Designing a minibinder against angiopoietin 2b

A tryptophan sits on a strand of this target, angiopoietin 2b from percomorph fish, in a site built from strands, loops and short helices. The binder is a 68-residue miniprotein that meets it with a helix, loops and strands of its own.

Target sequence: MLVFRHVNRLLALEARYGKELQGLQSEKQQLQDLLERQSSLVTQLQGELGSSTLNSTTLQKQQAVLTDTVQQLLAKVSQKKSLTFRDCADILRSGVKESGVYPIHLYNTTQDVKVFCDMKTRGGGWTVVQHRRNGSVDFHRAITKSISDS

Starting binder: MSRRERVDEILAAMFREFERDGFTNSEPPPDAEGFRVSEQIVSDDGEIVIATNLDNPDIEYALIRPID

Co-folded model of the target and the binder:
Amino acid sequence: MLVFRHVNRLLALEARYGKELQGLQSEKQQLQDLLERQSSLVTQLQGELGSSTLNSTTLQKQQAVLTDTVQQLLAKVSQKKSLTFRDCADILRSGVKESGVYPIHLYNTTQDVKVFCDMKTRGGGWTVVQHRRNGSVDFHRAITKSISDS
Amino acid sequence: MSRRERVDEILAAMFREFERDGFTNSEPPPDAEGFRVSEQIVSDDGEIVIATNLDNPDIEYALIRPID
Repeated sequence: MLVFRHVNRLLALEARYGKELQGLQSEKQQLQDLLERQSSLVTQLQGELGSSTLNSTTLQKQQAVLTDTVQQLLAKVSQKKSLTFRDCADILRSGVKESGVYPIHLYNTTQDVKVFCDMKTRGGGWTVVQHRRNGSVDFHRAITKSISDS
Repeated sequence: MSRRERVDEILAAMFREFERDGFTNSEPPPDAEGFRVSEQIVSDDGEIVIATNLDNPDIEYALIRPID
């Protein structure tokens, strides 16, 4: 029996298994590299999702503040529109047809005054100012002074 | 300045000048038969009628309306 033939067969078998082991080690390394790349990508995507969620929450808070601000402004506009008339013609246009005493807001002032409105004479809408003649000023002088001050 | 702004300014000036003289703006004027028109001023901006109370000539009225 030739011992040399058995030794050569064992060497060939060892070389074949060595090649298969090297191939499996290479494949294992490729799978490990893929897992590391996938793990890194998952970490990156989780970070991007967290940032997107934070941005969405911030935008929702900003939208809520804007909505509240608009509602407050609309309420103030409605309140101001219903409370301020500049003369009796404005009051007539609002639908008031009864002659009487009404508040008006004087032009370029913060002051409201009560005036008599004539809603009947010549189509109505007359702002009536009453004055006693016991001073040095009359309606002509008041009108003239208004023109010169403008 | 619009026609409306000029009438508004005239009205504010009247109150400003006469406030110290004791304006009485809460009392109704008389009917047309109860006062005498002394002057009517019609301009592009509005109408101003000045009238005196027939029963009390110390009382004078200005009736003011914008023309729109």

All structures and outcomes here are computed, and none comes from an experiment. Each variant is built on and compared with the template, the best design so far, which is replaced only when a variant improves on it.

Are Asp8Asn and Ile64Val together neutral for predicted binding? On the binder's helix, Asp8 forms a salt bridge with target Arg86 and touches Tyr107, but lies near the target's negative Asp87. Ile64 pairs its strand backbone with target Thr127. No, the pair is predicted to help, and becomes the template. Asn8 hydrogen-bonds to the backbone of target Arg86, His105 and Tyr107, while Val64 keeps the pairing. A neutral amide plausibly suits this loop by bonding without repelling Asp87, though neither change is tested alone.

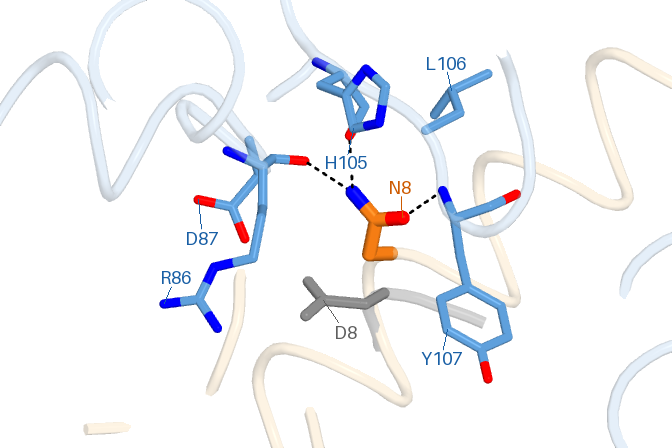
Asp8Asn beside target Arg86, Asp87, His105, Leu106 and Tyr107, with the old side chain gray, the new one orange and target residues blue. The close-ups each come from a single predicted structure, whose polar contacts are dashed; the description keeps to bonds found in a majority of the models.

How would the binder fare with Glu27His, in a loop where Glu27 makes a backbone hydrogen bond to target Gln130? Likely on par with the template, which stays. His27 only grazes target Phe116 and Gln130, so the lost bond seems to matter little.

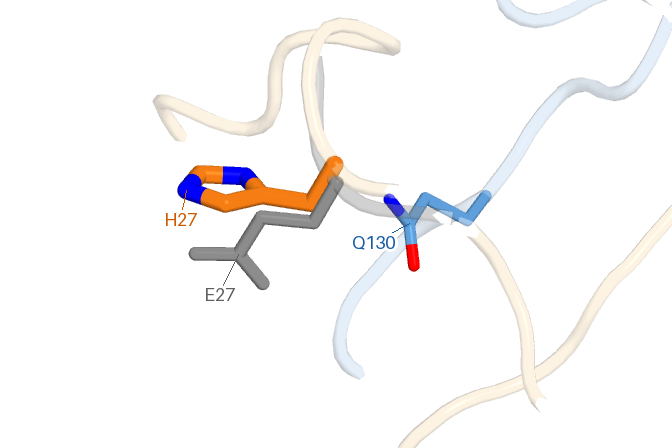
Glu27His beside target Gln130.

Would Pro57Trp with Pro66Gln mature affinity? Loop residue Pro57 brushes target Arg133, and strand residue Pro66 rests on target Asp87 and Ala89. No, predicted affinity erodes sharply. The variant cannot be placed reliably on the target. The rigid prolines may help hold the binder's shape, but their roles cannot be separated.

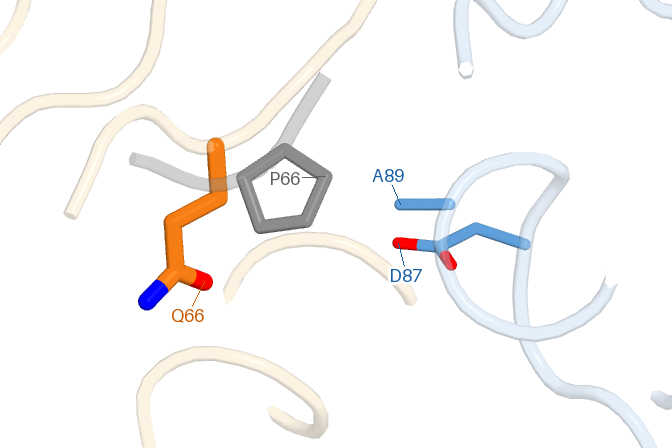
Pro66Gln beside target Asp87 and Ala89.

Is Val7Ala with Glu60Arg predicted to be an improvement? Helix residue Val7 scarcely reaches target Asp87. Strand residue Glu60 bonds to target His131 through both backbone and side chain, and lies against Phe139. No, it is a step backward. Ala7 has no lasting contact, and Arg60 keeps the backbone pairing and Phe139 contact but loses the side-chain bond. A long, positive residue may sit poorly near target Arg133, though Ala7 could share the blame.

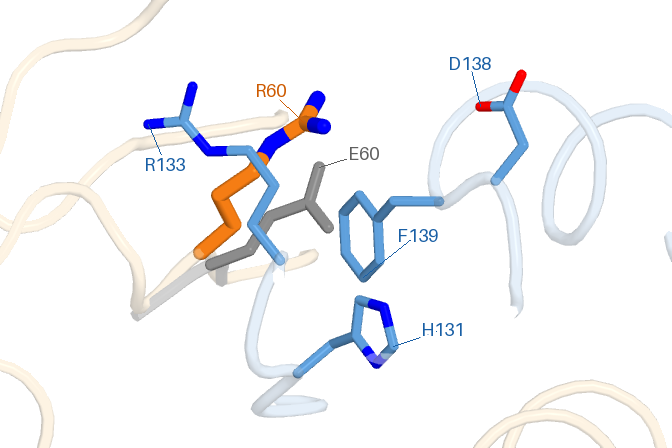
Glu60Arg among target His131, Arg133, Asp138 and Phe139.

Does Glu60Gly, which removes that same side chain from target His131 and Phe139, enhance binding? Yes, modelled binding improves, and this becomes the template. Gly60 retains the backbone pairing. Binder Met14 gains target Val129 and Ile147, and binder Phe18 gains target Ile143 while leaving Val137 and Asp138. Removing bulk apparently lets the helix settle onto the hydrophobic surface.

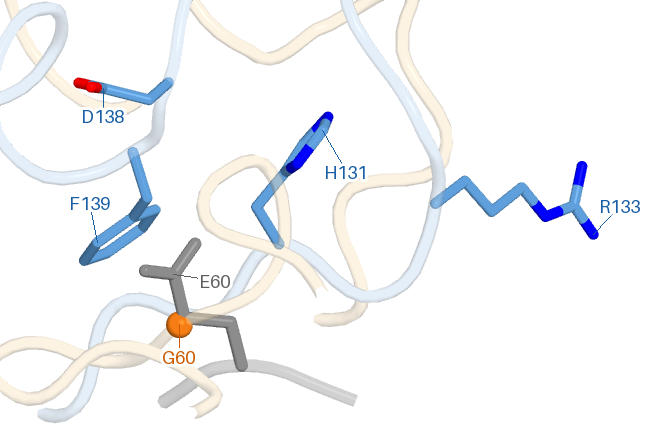
Glu60Gly among target His131, Arg133, Asp138 and Phe139.

Should Ile10Lys, Ala13Gln, Pro30Ile and Tyr61Arg boost binding? On the helix, Ile10 skims target Ile147 and Ser150, and Ala13 touches target Ser146. Loop residue Pro30 skims target Gln130, which strand residue Tyr61 lies against. No, expect a decline. Lys10 reaches Ser146, Gln13 loses its contact, Ile30 stays marginal and Arg61 shifts to target Val128. Binder Phe18 also leaves target Phe139, a possible cost that cannot be assigned to one change.

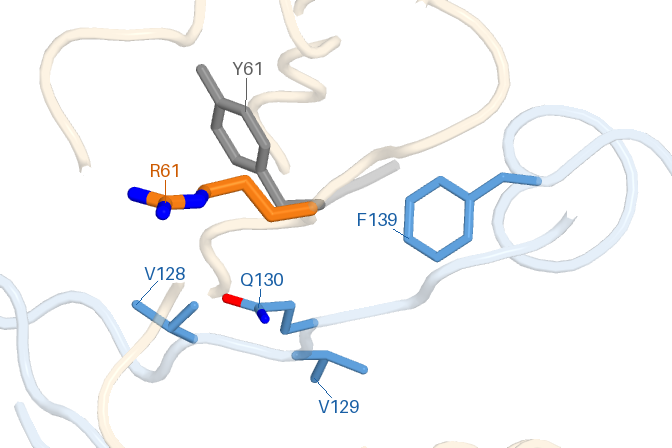
Tyr61Arg near target Val128, Val129, Gln130 and Phe139.

Is Glu9Arg neutral, given that Glu9 on the helix leans on target Tyr107? Yes, it is predicted to be neutral, and the template stays. Arg9 keeps that contact and adds a backbone hydrogen bond with target Ser150. Either charge seems acceptable here.

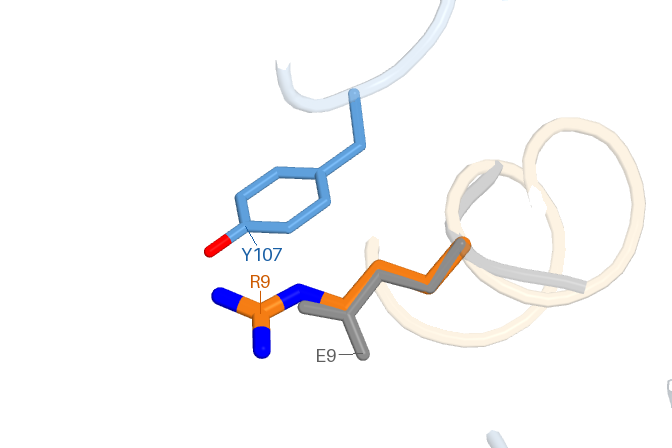
Glu9Arg beside target Tyr107.

How would the binder fare with Met14Gly, where the methionine nestles among target Val129, Ile143 and Ile147? Likely far worse than the template. Gly14 makes no stable contact, and binder loop bonds to target Arg132, Asn134 and Phe139 disappear. Glycine probably leaves a hydrophobic cavity and may also loosen the helix.

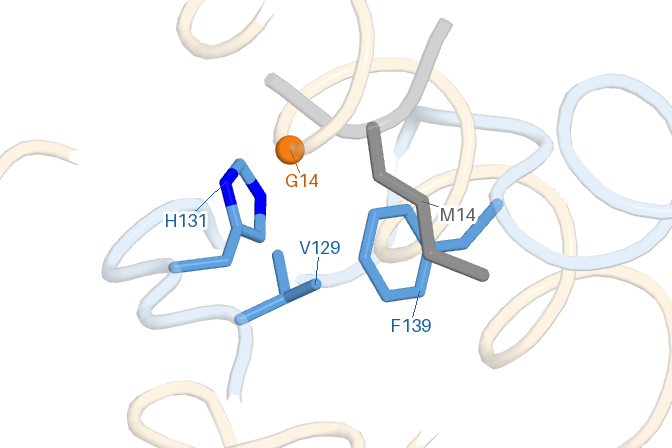
Met14Gly near target Val129, His131 and Phe139, with the old binder overlaid on the new pose.

Would Arg4Phe, Met14Leu, Glu17Asp and Ile59Val mature affinity? Along the helix, Arg4 lies near the target's positive Arg86 and Arg93, Met14 fills its hydrophobic patch, and Glu17 forms a salt bridge with target Lys145. Loop residue Ile59 touches target Arg132 and Arg133. No, computed affinity falls steeply. Phe4 rests on Arg93, Leu14 retains only target Ile143, Asp17 loses the bridge and Val59 moves to target Gln130. Shorter side chains may fail to span the interface, though no single culprit is established.

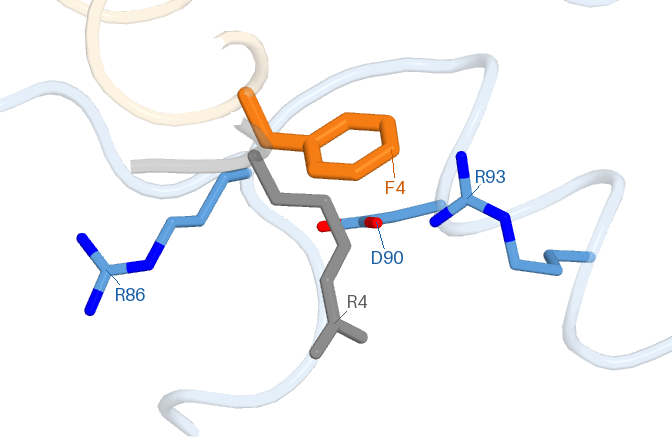
Arg4Phe near target Arg86, Asp90 and Arg93.

Is Phe23Leu predicted to improve on the template, whose loop sets this ring against target Val129 and Gln130? No, it is a setback. Leu23 finds no consistent contact, suggesting that in this template leucine cannot stand in for the ring.

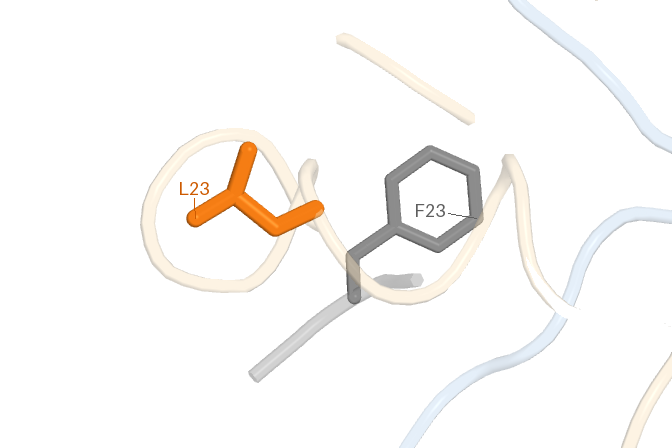
Phe23Leu, with the old binder overlaid on the new pose and no target residue close enough to draw.

Do Gly60Glu and Val64Ile, both restoring starting residues, enhance binding? Gly60 and Val64 pair through their backbones with target His131 and Thr127. No, they reduce predicted binding. Both pairings survive, and Glu60 gains a salt bridge with target Arg133, but lies near the target's negative Asp138. Binder Met14 loses target Ile147, and binder Phe18 loses target Ile143. This partly reverses the effect of Glu60Gly, suggesting that helix packing outweighs the bridge, although Ile64 may contribute.

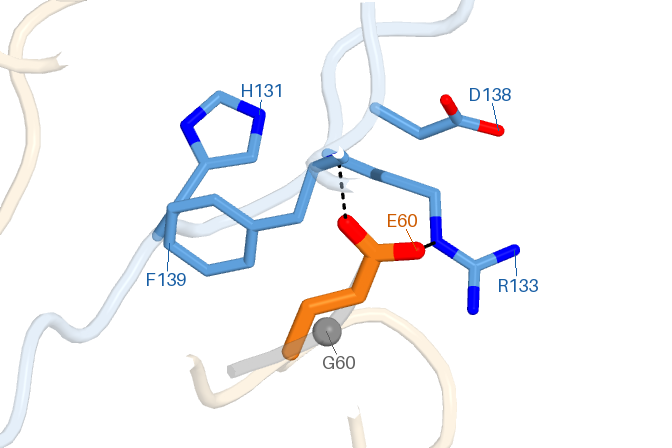
Gly60Glu among target His131, Arg133, Asp138 and Phe139.

Should Phe18Met, Glu27Gly, Ile59Arg and Gly60Pro boost binding? Phe18 contacts target Val129, His131, Phe139, Ala142 and Ile143. Glu27 bonds to target Gln130 and Arg132, Ile59 touches target Arg132 and Arg133, and Gly60 pairs with His131. No, expect weaker binding. Met18 keeps only Val129, while Gly27 and Arg59 hardly touch the target. Pro60, lacking an amide hydrogen, loses the backbone pairing. Any of these losses could matter.

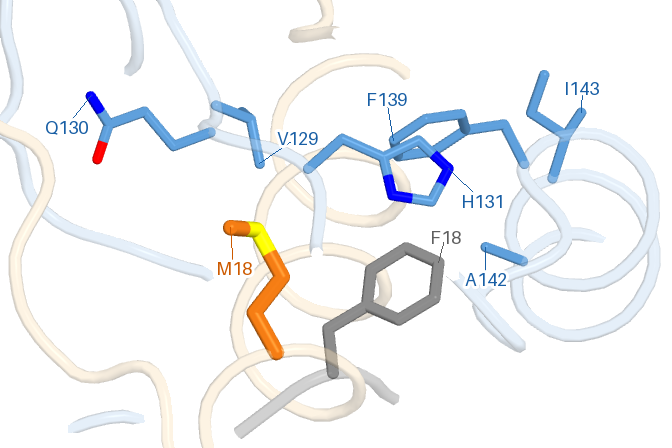
Phe18Met among target Val129, Gln130, His131, Phe139, Ala142 and Ile143.

Is Pro29Val neutral, in a loop where the proline rests on target Phe116? No, it is predicted to be detrimental. Val29 keeps Phe116 and adds target Val128, but binder loop bonds to target Arg132, Asn134 and Phe139 vanish. Valine may shift the loops, though its own contacts do not explain the decline.

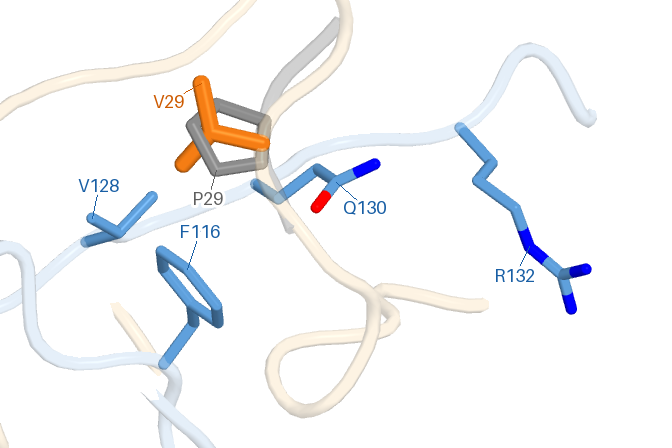
Pro29Val near target Phe116, Val128, Gln130 and Arg132.

How would the binder fare with Glu17Lys, which reverses the charge paired with target Lys145? Likely worse than the template. Lys17 loses the salt bridge and only brushes target Ala142 and Ser146. Facing one lysine with another is probably unfavorable.

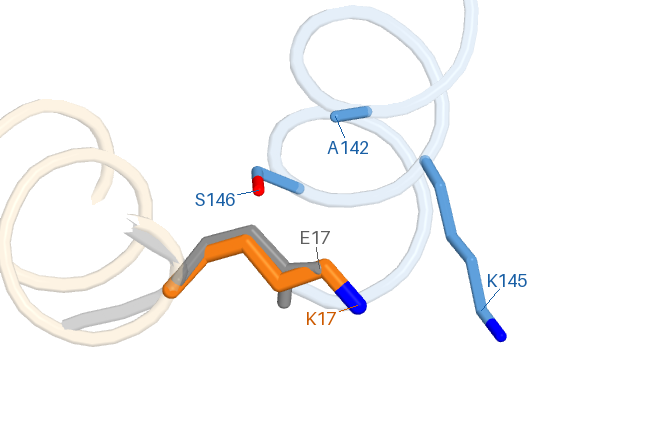
Glu17Lys near target Ala142, Lys145 and Ser146.

Would Ile10Ser, Pro57Asp, Gly60Val and Val64Arg mature affinity? Ile10 grazes target Ile147, Pro57 touches target Asp138 and bonds to the backbone of Phe139, and Gly60 and Val64 pair with the target's strand. No, predicted affinity drops greatly. No dependable pose emerges, so contacts offer no explanation. Crowding at position 60, or repulsion between Asp57 and target Asp138, are possibilities.

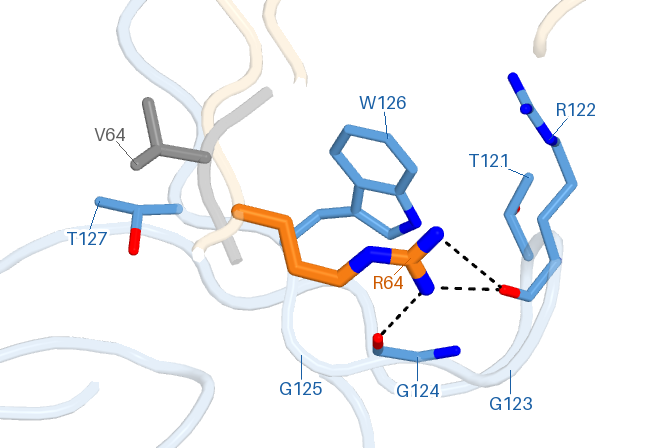
Val64Arg beside the target stretch from Thr121 to Thr127.

Is the combination of Ala12Arg, Asn25Asp, Arg65Ser and Asp68Tyr predicted to be an improvement? Helix residue Ala12 skims target Leu106 and Tyr107, and loop residue Asn25 pairs with the backbone of target Phe116. Strand residue Arg65 bonds to the backbone of target Arg122 and Gly124 and lies on Trp126, while Asp68 forms a salt bridge with target Arg93. No, it is a large step backward. The binding pose is uncertain. Removing the side chains that hold the binder's tail may be responsible, but that is conjecture.

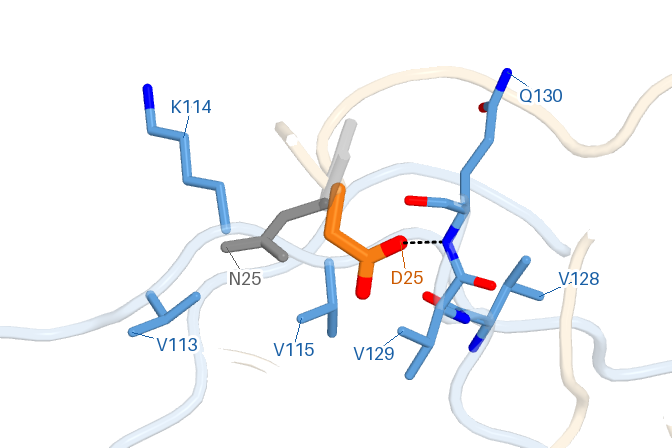
Asn25Asp near target Val113, Lys114, Val115, Val128, Val129 and Gln130.

Do Ala13Arg, Glu17Gln, Phe23Ser and Pro29Leu enhance binding? Ala13 touches target Ser146, Glu17 pairs with target Lys145, Phe23 lies on target Val129 and Gln130, and Pro29 rests on target Phe116. Yes, computed binding improves, and this becomes the template. Arg13 bonds to the backbone of Ser146 and reaches target Asp149, Gln17 touches target Ala142, and Leu29 spreads over target Phe116, Asp118 and Val128. Ser23 makes no lasting contact. The longer reach of Arg13 and Leu29 may outweigh the lost ring and salt bridge, but no change can take sole credit.

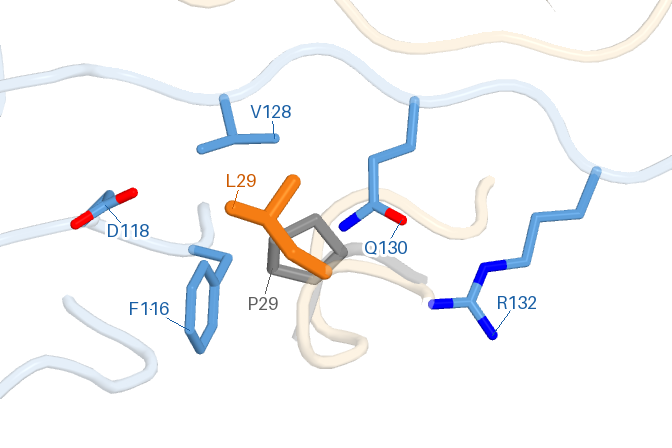
Pro29Leu among target Phe116, Asp118, Val128, Gln130 and Arg132.

This last template is the best design overall, predicted to bind far better than the start, with a confidently modelled interface. It carries Asp8Asn, Ala13Arg, Glu17Gln, Phe23Ser, Pro29Leu, Glu60Gly and Ile64Val.

Final binder: MSRRERVNEILARMFRQFERDGSTNSEPLPDAEGFRVSEQIVSDDGEIVIATNLDNPDIGYALVRPID

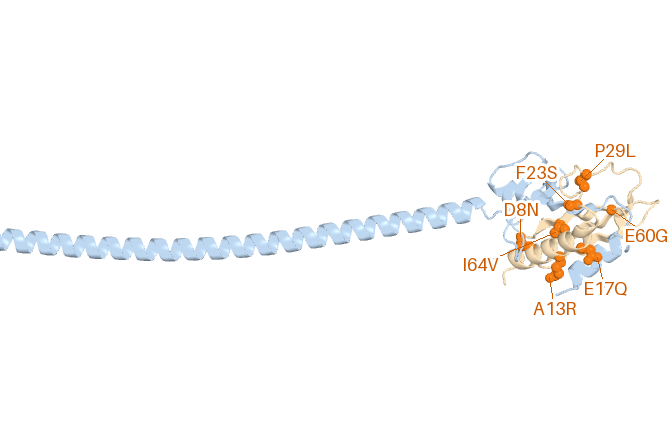
The final complex, with the target pale blue, the binder pale orange and side chains that differ from the start as orange spheres.

What does this target want from a binder? The predictions favor backbone pairing from binder positions 60, 62 and 64 to target His131, Val129 and Thr127, with glycine at 60. Beside that strand, they favor large hydrophobic side chains, Met14, Phe15 and Phe18, covering target Val129, Phe139, Ile143 and Ile147. Around this core, the best design sets a neutral amide at 8 against the target's loop backbone, arginine at 13 by target Ser146 and leucine at 29 on target Phe116, each supported only in combination. It also keeps Arg65 over target Trp126 and Asp68 by target Arg93.

Positions 9 and 27 tolerate the replacements tried. The predictions disfavor shrinking Met14, adding bulk at 60, placing lysine at 17 opposite target Lys145, and introducing Leu23 or Val29 alone. Throughout, close hydrophobic packing and intact backbone bonds appear to count for more than any one salt bridge.